Target, the ribosome-associated translation inhibitor RaiA from Dyella: MSFLIEVSFLDMRPSKALYEDISRHALQLEHFAPTLTDCRITVRHTEARHRTGNHYRVLARVSLPGAQFEARRETGNDTHADVHVAVRDTFAALRRQLQDFLQVRRGEVKHHERPDAR

Starting binder, a nanobody: QVQLVETGGGLVQTGGSLRLSCKASGRTFDIILMGWFRQAPGKERDFVAKIWWSDGDTTYADSVKGRFTISRDNASNMVYLLMNNLKPEDTAVYYCAAEAFEEVGYTIYQLFDYWGQGTQVTVSS

The predicted pose of the binder on its target:
């Protein structure tokens, strides 16, 4: 299995629980799309000086031959549950992009002689 | 650092069973995922099974589903592979592997950083 997962924690301590959660989501995505070559995730903590609580920003990028997809989510809450939700939502967005991309590619193979932007 | 040692390999007849064991030692608190891989002579290393350390969730290669069972004992830092209904094509060196969390690093290549020495399983006709 040649799928690479890179996780970066910025302005926060690395979290084993969050690392495991991210790894699970990335592996589920690779299972759905076996042509994925890598998944790169950045989780950034920022202190909300003018708002209640802490903020987390999640950026994820996935690559496969000939394509890349990116998603990001941001939280306004300062709980760990909120950052796990942001991770989940980020991967859900990537999955939707991959589903759309792969459906077009499969439709072209099954039904058409040329790429279809349907 | 995590060290892994496999035991339980051997010669078994077709249709037989064998149980492999893997003992983890060192910084075992950091383990998040353990698994078994196998390599037949002249072939690439193949995934067999994996188990998440925190909740015991498992995944199997299609070729072994229904025949092999991976399990863990967190108290003893052991992972097991029970292999039932063995076939000649199951003949291989079996490797225990682990992924561990590292506070400073986070680039995961192939998800498994630690490997045992391997144990030979031979299934005869």
């Amino acid at each position: 299995m040649s799928f690479l997962i890179e996780v970066s924690f910025l302005d926060m301590r690395p979290s084993k629980a969050l690392y495991e959660d991210i790894s699970r989501h990335a592996l589920q995505l690779e299972h759905f799309a076996p042509t994925l070559t890598d998944c790169r995730i950045t989780v950034r903590h920022t202190e909300a000086r003018h708002r209640t609580g802490n903020h987390y920003r999640v950026l994820a990028r996935v690559s496969l031959p000939g394509a890349q997809f990116e998603a990001r989510r941001e939280t306004g809450n300062d709980t760990h549950a909120d950052v796990h939700v942001a991770v989940r939502d980020t991967f859900a967005a990537l999955r939707r992009q991959l589903q759309d991309f792969l459906q077009v590619r499969r439709g072209e193979v099954k039904h058409h002689e040329r790429p279809d932007a349907r | 650092q995590v060290q892994l040692v496999e035991t339980g390999g051997g010669l078994v007849q077709t249709g037989g069973s064998l149980r492999l064991s893997c003992k983890a030692s060192g910084r075992t608190f950091d383990i998040i995922l353990m698994g078994w891989f196998r390599q037949a002579p002249g072939k690439e290393r193949d995934f067999v099974a994996k188990i998440w350390w925190s909740d015991g969730d498992t995944t199997y290669a299609d070729s072994v589903k229904g025949r092999f069972t991976i399990s863990r004992d967190n108290a003893s830092n052991m992972v097991y592979l029970l292999m039932n209904n063995l076939k000649p094509e199951d003949t291989a060196v079996y490797y225990c592997a682990a992924e561990a969390f590292e506070e400073v690093g986070y680039t995961i290549y192939q998800l498994f950083d630690y490997w045992g020495q391997g144990t030979q399983v031979t299934v005869s006709s």

Numbering is sequential along each chain, and residues belong to the binder unless marked as the target's. The site centers on a target helix running through K16, Y19, E20, S23, R24 and L27. The binder covers it with I32 in CDR1, W52 in CDR2 and F101 in CDR3. D55 and D57 form salt bridges with target R24, and E103 with target R13 in a nearby loop.

All structures and binding outcomes here are computed, not measured.

## Candidate 1

Problem: Is I108T/Q110R, in CDR3, predicted to bind better than, worse than, or the same as the start?

Solution: Better, so it becomes the running best. T108 gives up contact with target Y19 to touch target E6 and hydrogen-bond to target S8. R110 forms a salt bridge with target E6, where glutamine only grazed the strand. The backbone also pairs with target V7 and F9, so CDR3 appears better anchored along this strand.

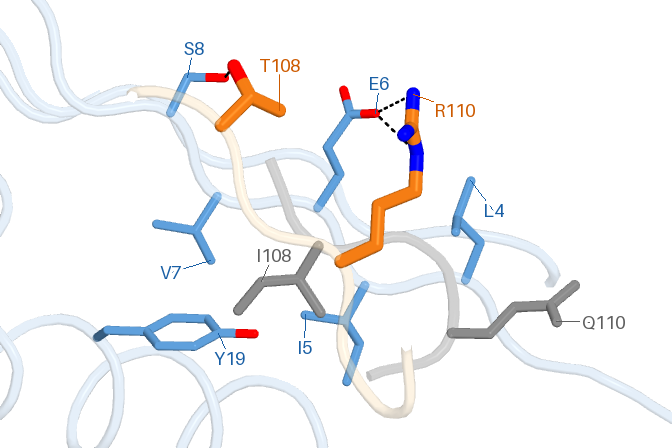
I108T/Q110R near target E6, S8 and Y19, with old side chains gray, new ones orange and target residues blue. The close-ups each come from a single predicted structure, whose polar contacts are dashed; a bond that most other predictions lack is treated as absent in the text.

## Candidate 2

Problem: With D30S/Y106R/Y109R/L111P, is binding tightened or loosened?

Solution: Tightened, the prediction suggests, and all four mutations are kept. S30 loses a salt bridge with target K16, while R106 gains one with target E6. The pose shifts: backbone pairing at 109 moves from target V7 to I5, and the arginine hydrogen-bonds to target Y19. P111 loses its backbone bond but lies against hydrophobic target F3, I5 and L27. No single mutation can take the credit.

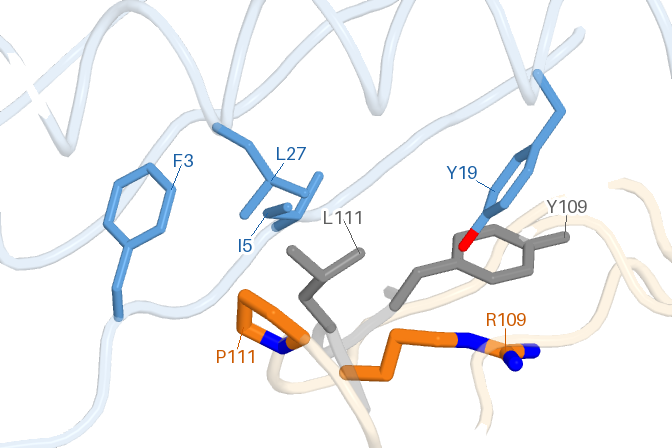
Y109R/L111P near target F3, I5, Y19 and L27.

## Candidate 3

Problem: Does S30Y/S54G leave affinity intact?

Solution: No, predicted affinity drops sharply, and no reliable pose emerges. S30 touches target K16 in the running best, and S54 hydrogen-bonds to target E20. Added bulk or the lost hydroxyl could be responsible.

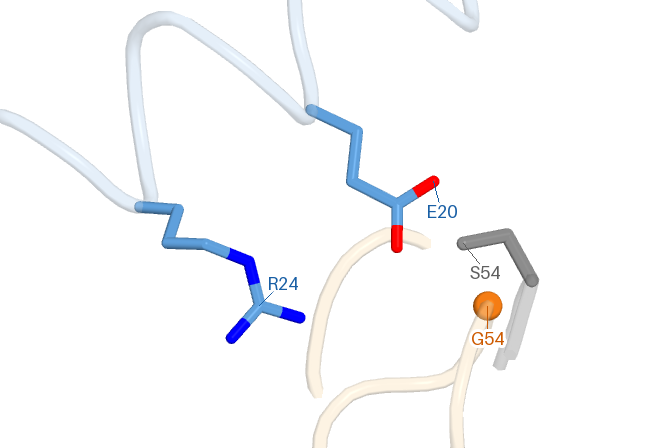
S54G near target E20 and R24.

## Candidate 4

Problem: How does I32L/R106Y change affinity?

Solution: It probably leaves modelled affinity unchanged, so the running best stands. L32 still covers target K16 and Y19. Y106 replaces the salt bridge to target E6 with a hydrogen bond, suggesting that a neutral donor can serve here.

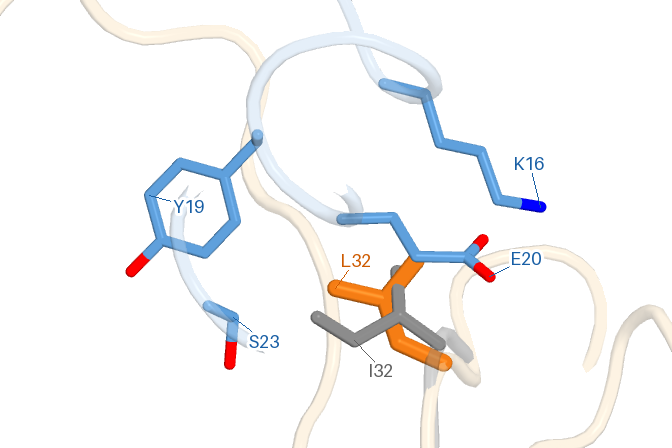
I32L near target K16, Y19 and E20.

## Candidate 5

Problem: Is W52T/R109V expected to bind better than, worse than, or the same as the running best?

Solution: Far worse, with no trustworthy pose. Threonine is probably too small to replace a tryptophan spanning target E20, S23, R24 and L27. Valine also cannot make arginine's hydrogen bond to target Y19, so either loss may matter.

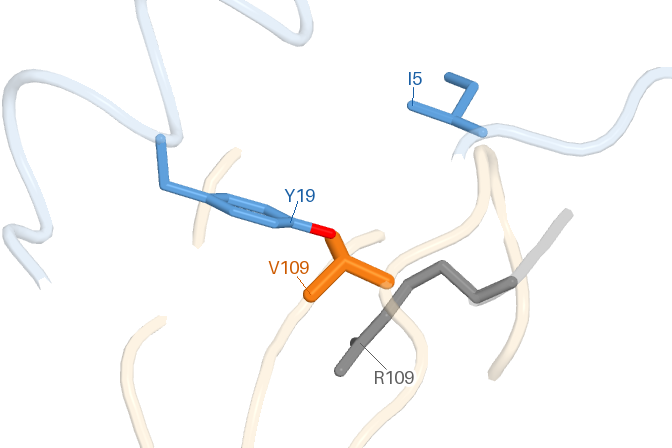
R109V, overlaid on the earlier pose, near target I5 and Y19.

## Candidate 6

Problem: With I32V/D57N/V104R/G105L, is predicted binding tightened or loosened?

Solution: Seemingly neither, and none is kept. V32 retains isoleucine's helix contacts, and position 104 stays peripheral. N57 loses the salt bridge to target R24, while L105 adds packing against target F9 and P14. The loss and gain may cancel.

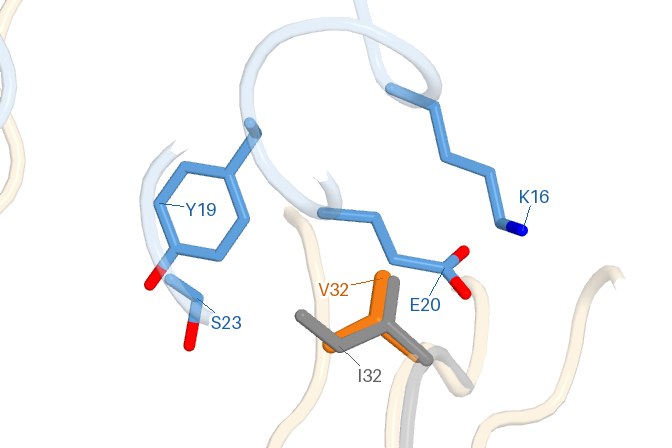
I32V near target K16, Y19 and E20.

## Candidate 7

Problem: Does S30N/S54F/D55L/F101P leave affinity intact?

Solution: No, computed affinity falls steeply, and the binder's placement becomes uncertain. Besides altering S30 beside target K16, these mutations remove the hydroxyl bonded to target E20, a charge paired with target R24, and the ring covering target P14, S15, K16 and Y19. Their effects cannot be separated.

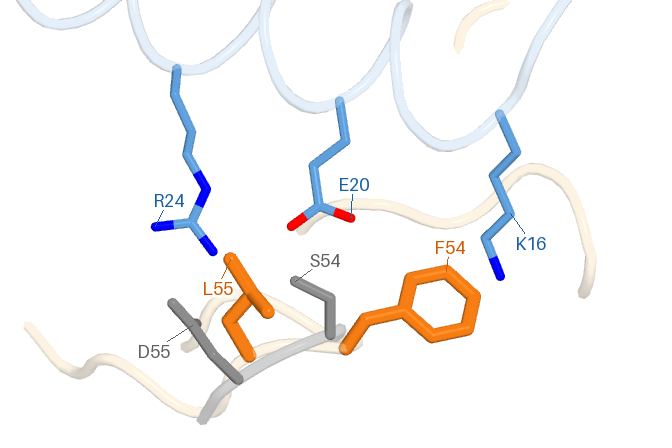
S54F/D55L, overlaid on the earlier pose, near target K16, E20 and R24.

## Candidate 8

Problem: How does F101Y/T107V change affinity?

Solution: It probably lowers it, by prediction. Y101 loses phenylalanine's contact with target P14. V107 keeps its backbone bond and now touches target Y19, whose hydrogen bond passes from R109 to E99. The added hydroxyl may suit this patch poorly, or valine may disturb it.

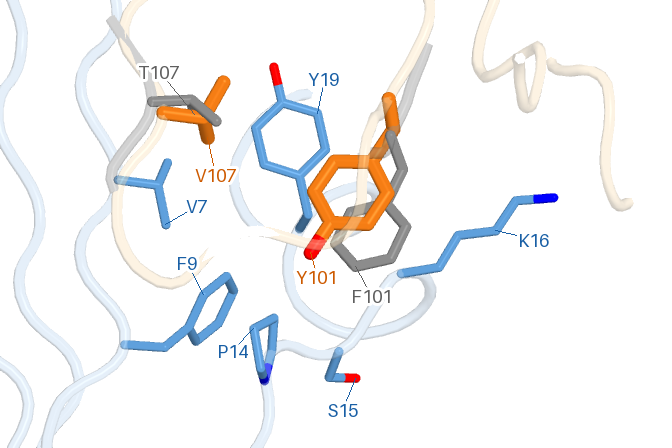
F101Y/T107V near target V7, P14 and Y19.

## Candidate 9

Problem: Is S30W/I32R predicted to bind better than, worse than, or the same as the running best?

Solution: Far worse, without a dependable pose. I32 sits against target K16, Y19 and E20, where leucine and valine also fit. A long, charged arginine may not, and tryptophan at 30 may crowd target K16.

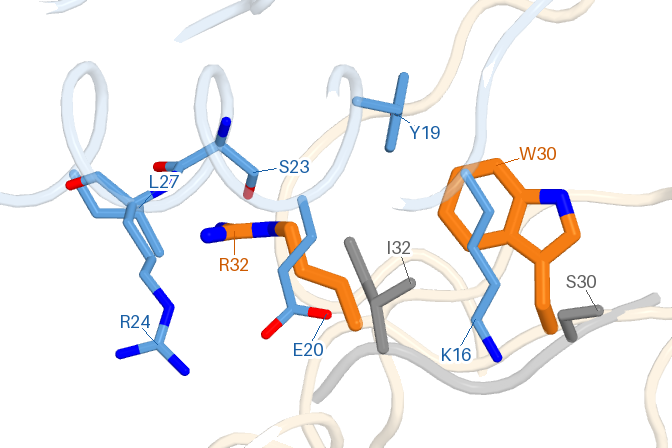
S30W/I32R, overlaid on the earlier pose, near target K16, Y19 and E20.

## Candidate 10

Problem: With F29S/E99M, is binding tightened or loosened?

Solution: Tightened, as modelled, making this the running best. F29 has no consistent contact by this stage, whereas S29 makes a backbone hydrogen bond to target K16. M99 rests against target S23 instead of hydrogen-bonding to it, perhaps avoiding the cost of burying a charge. Either mutation could supply the gain.

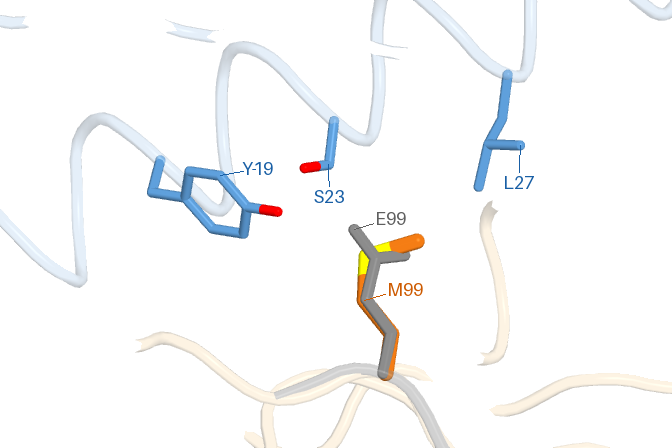
E99M near target Y19, S23 and L27.

## Candidate 11

Problem: Does S29G/L33F/V104L/R106G leave affinity intact?

Solution: No, predicted affinity drops. G29 keeps its backbone bond, F33 gains packing against target L27, and L104 finds no lasting partner. G106 loses the salt bridge to target E6, and E103 loses its bridge to target R13. These losses plausibly outweigh the new packing.

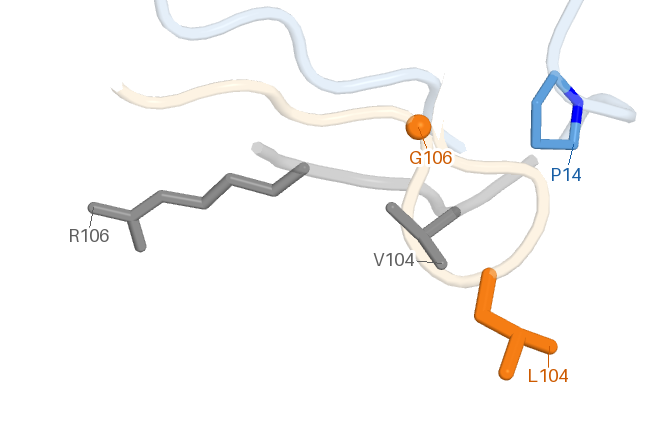
V104L/R106G with target P14.

## Candidate 12

Problem: How does I32V/R106D change affinity?

Solution: It is expected to lower it greatly. The pose shifts, V32 leaves the helix for target L59, and CDR3 loses contacts with target E6, F9, R13 and P14. Since candidate 6 tolerates I32V, repulsion between D106 and target E6 is the likelier cause.

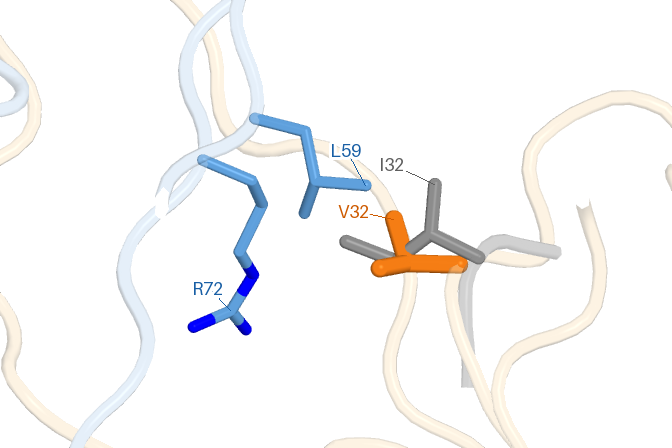
I32V near target L59 and R72, with the old binder overlaid on the new pose.

## Candidate 13

Problem: Is E103V/R110S predicted to bind better than, worse than, or the same as the running best?

Solution: Far worse. V103 cannot form the salt bridge to target R13, and the short S110 loses the hydrogen bond that arginine now makes to target S2. Backbone bonds to target V7 and F9 also disappear, suggesting that one or both original side chains steady the strand pairing.

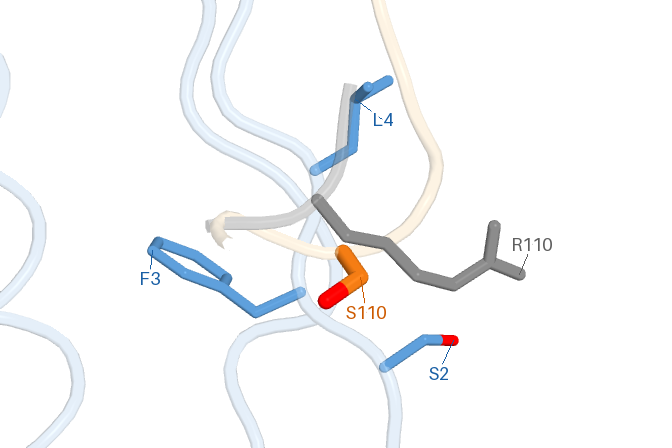
R110S near target S2, F3 and L4.

## Candidate 14

Problem: With I31Y/D55Y, is binding tightened or loosened?

Solution: Loosened, going by the prediction. Y31 gains a backbone hydrogen bond to target K16. Y55 lies along target E20, D21 and R24 and hydrogen-bonds to that aspartate. These gains do not explain the decline, but losing D55's salt bridge to target R24 might.

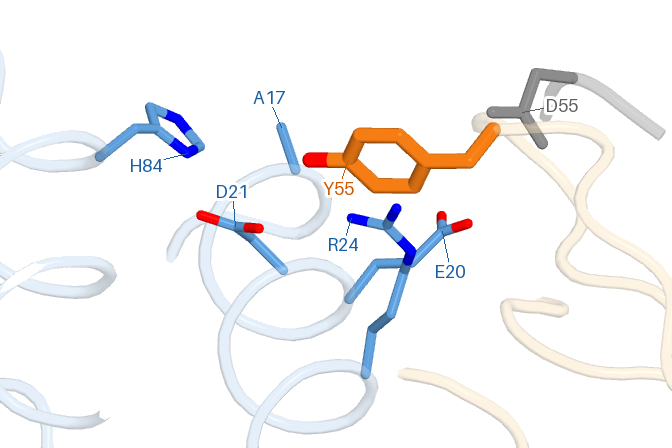
D55Y near target E20, D21 and R24.

## Candidate 15

Problem: Does S29T/S30N/D55M/M99R leave affinity intact?

Solution: No, computed affinity drops heavily, leaving no credible pose. M55 cannot form the salt bridge to target R24, and R99 puts a charge where methionine meets target S23. The two CDR1 mutations near target K16 may also contribute.

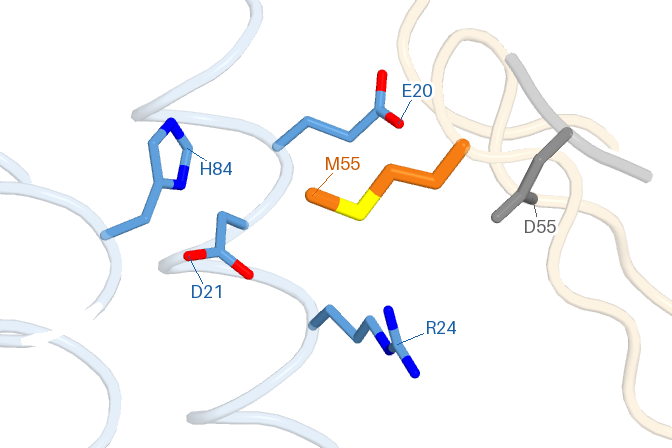
D55M near target E20, D21 and R24.

## The design and its target

The overall best is candidate 10, which carries F29S/D30S/E99M/Y106R/I108T/Y109R/Q110R/L111P and is predicted to bind far better than the start.

Its sequence: QVQLVETGGGLVQTGGSLRLSCKASGRTSSIILMGWFRQAPGKERDFVAKIWWSDGDTTYADSVKGRFTISRDNASNMVYLLMNNLKPEDTAVYYCAAMAFEEVGRTTRRPFDYWGQGTQVTVSS

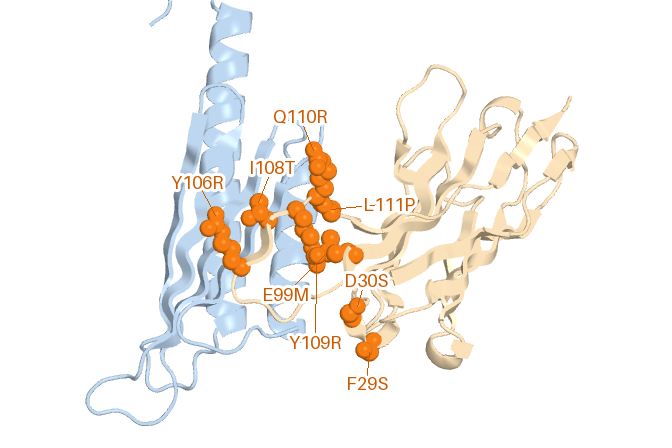
The final complex, with the target pale blue, the binder pale orange and mutated side chains as orange spheres.

The predictions favor a binder that holds both the target's helix and its N-terminal strand. On the helix, they favor an aliphatic residue at 32, aromatic W52 and F101, and uncharged M99. Around these, S54 meets target E20, while acidic D55 and E103 meet target R24 and R13.

Along the strand, they favor backbone pairing through 105, 107 and 109, hydrogen-bond donors at 106 and 108 facing target E6, arginine at 110, and nonpolar packing at 111.

Most evidence comes from combined mutations, but it argues against bulky residues at 30, positive charge at 32 or 99, glycine or aspartate at 106, shrinking W52, replacing S54 or F101, and removing the acids at 55 and 103.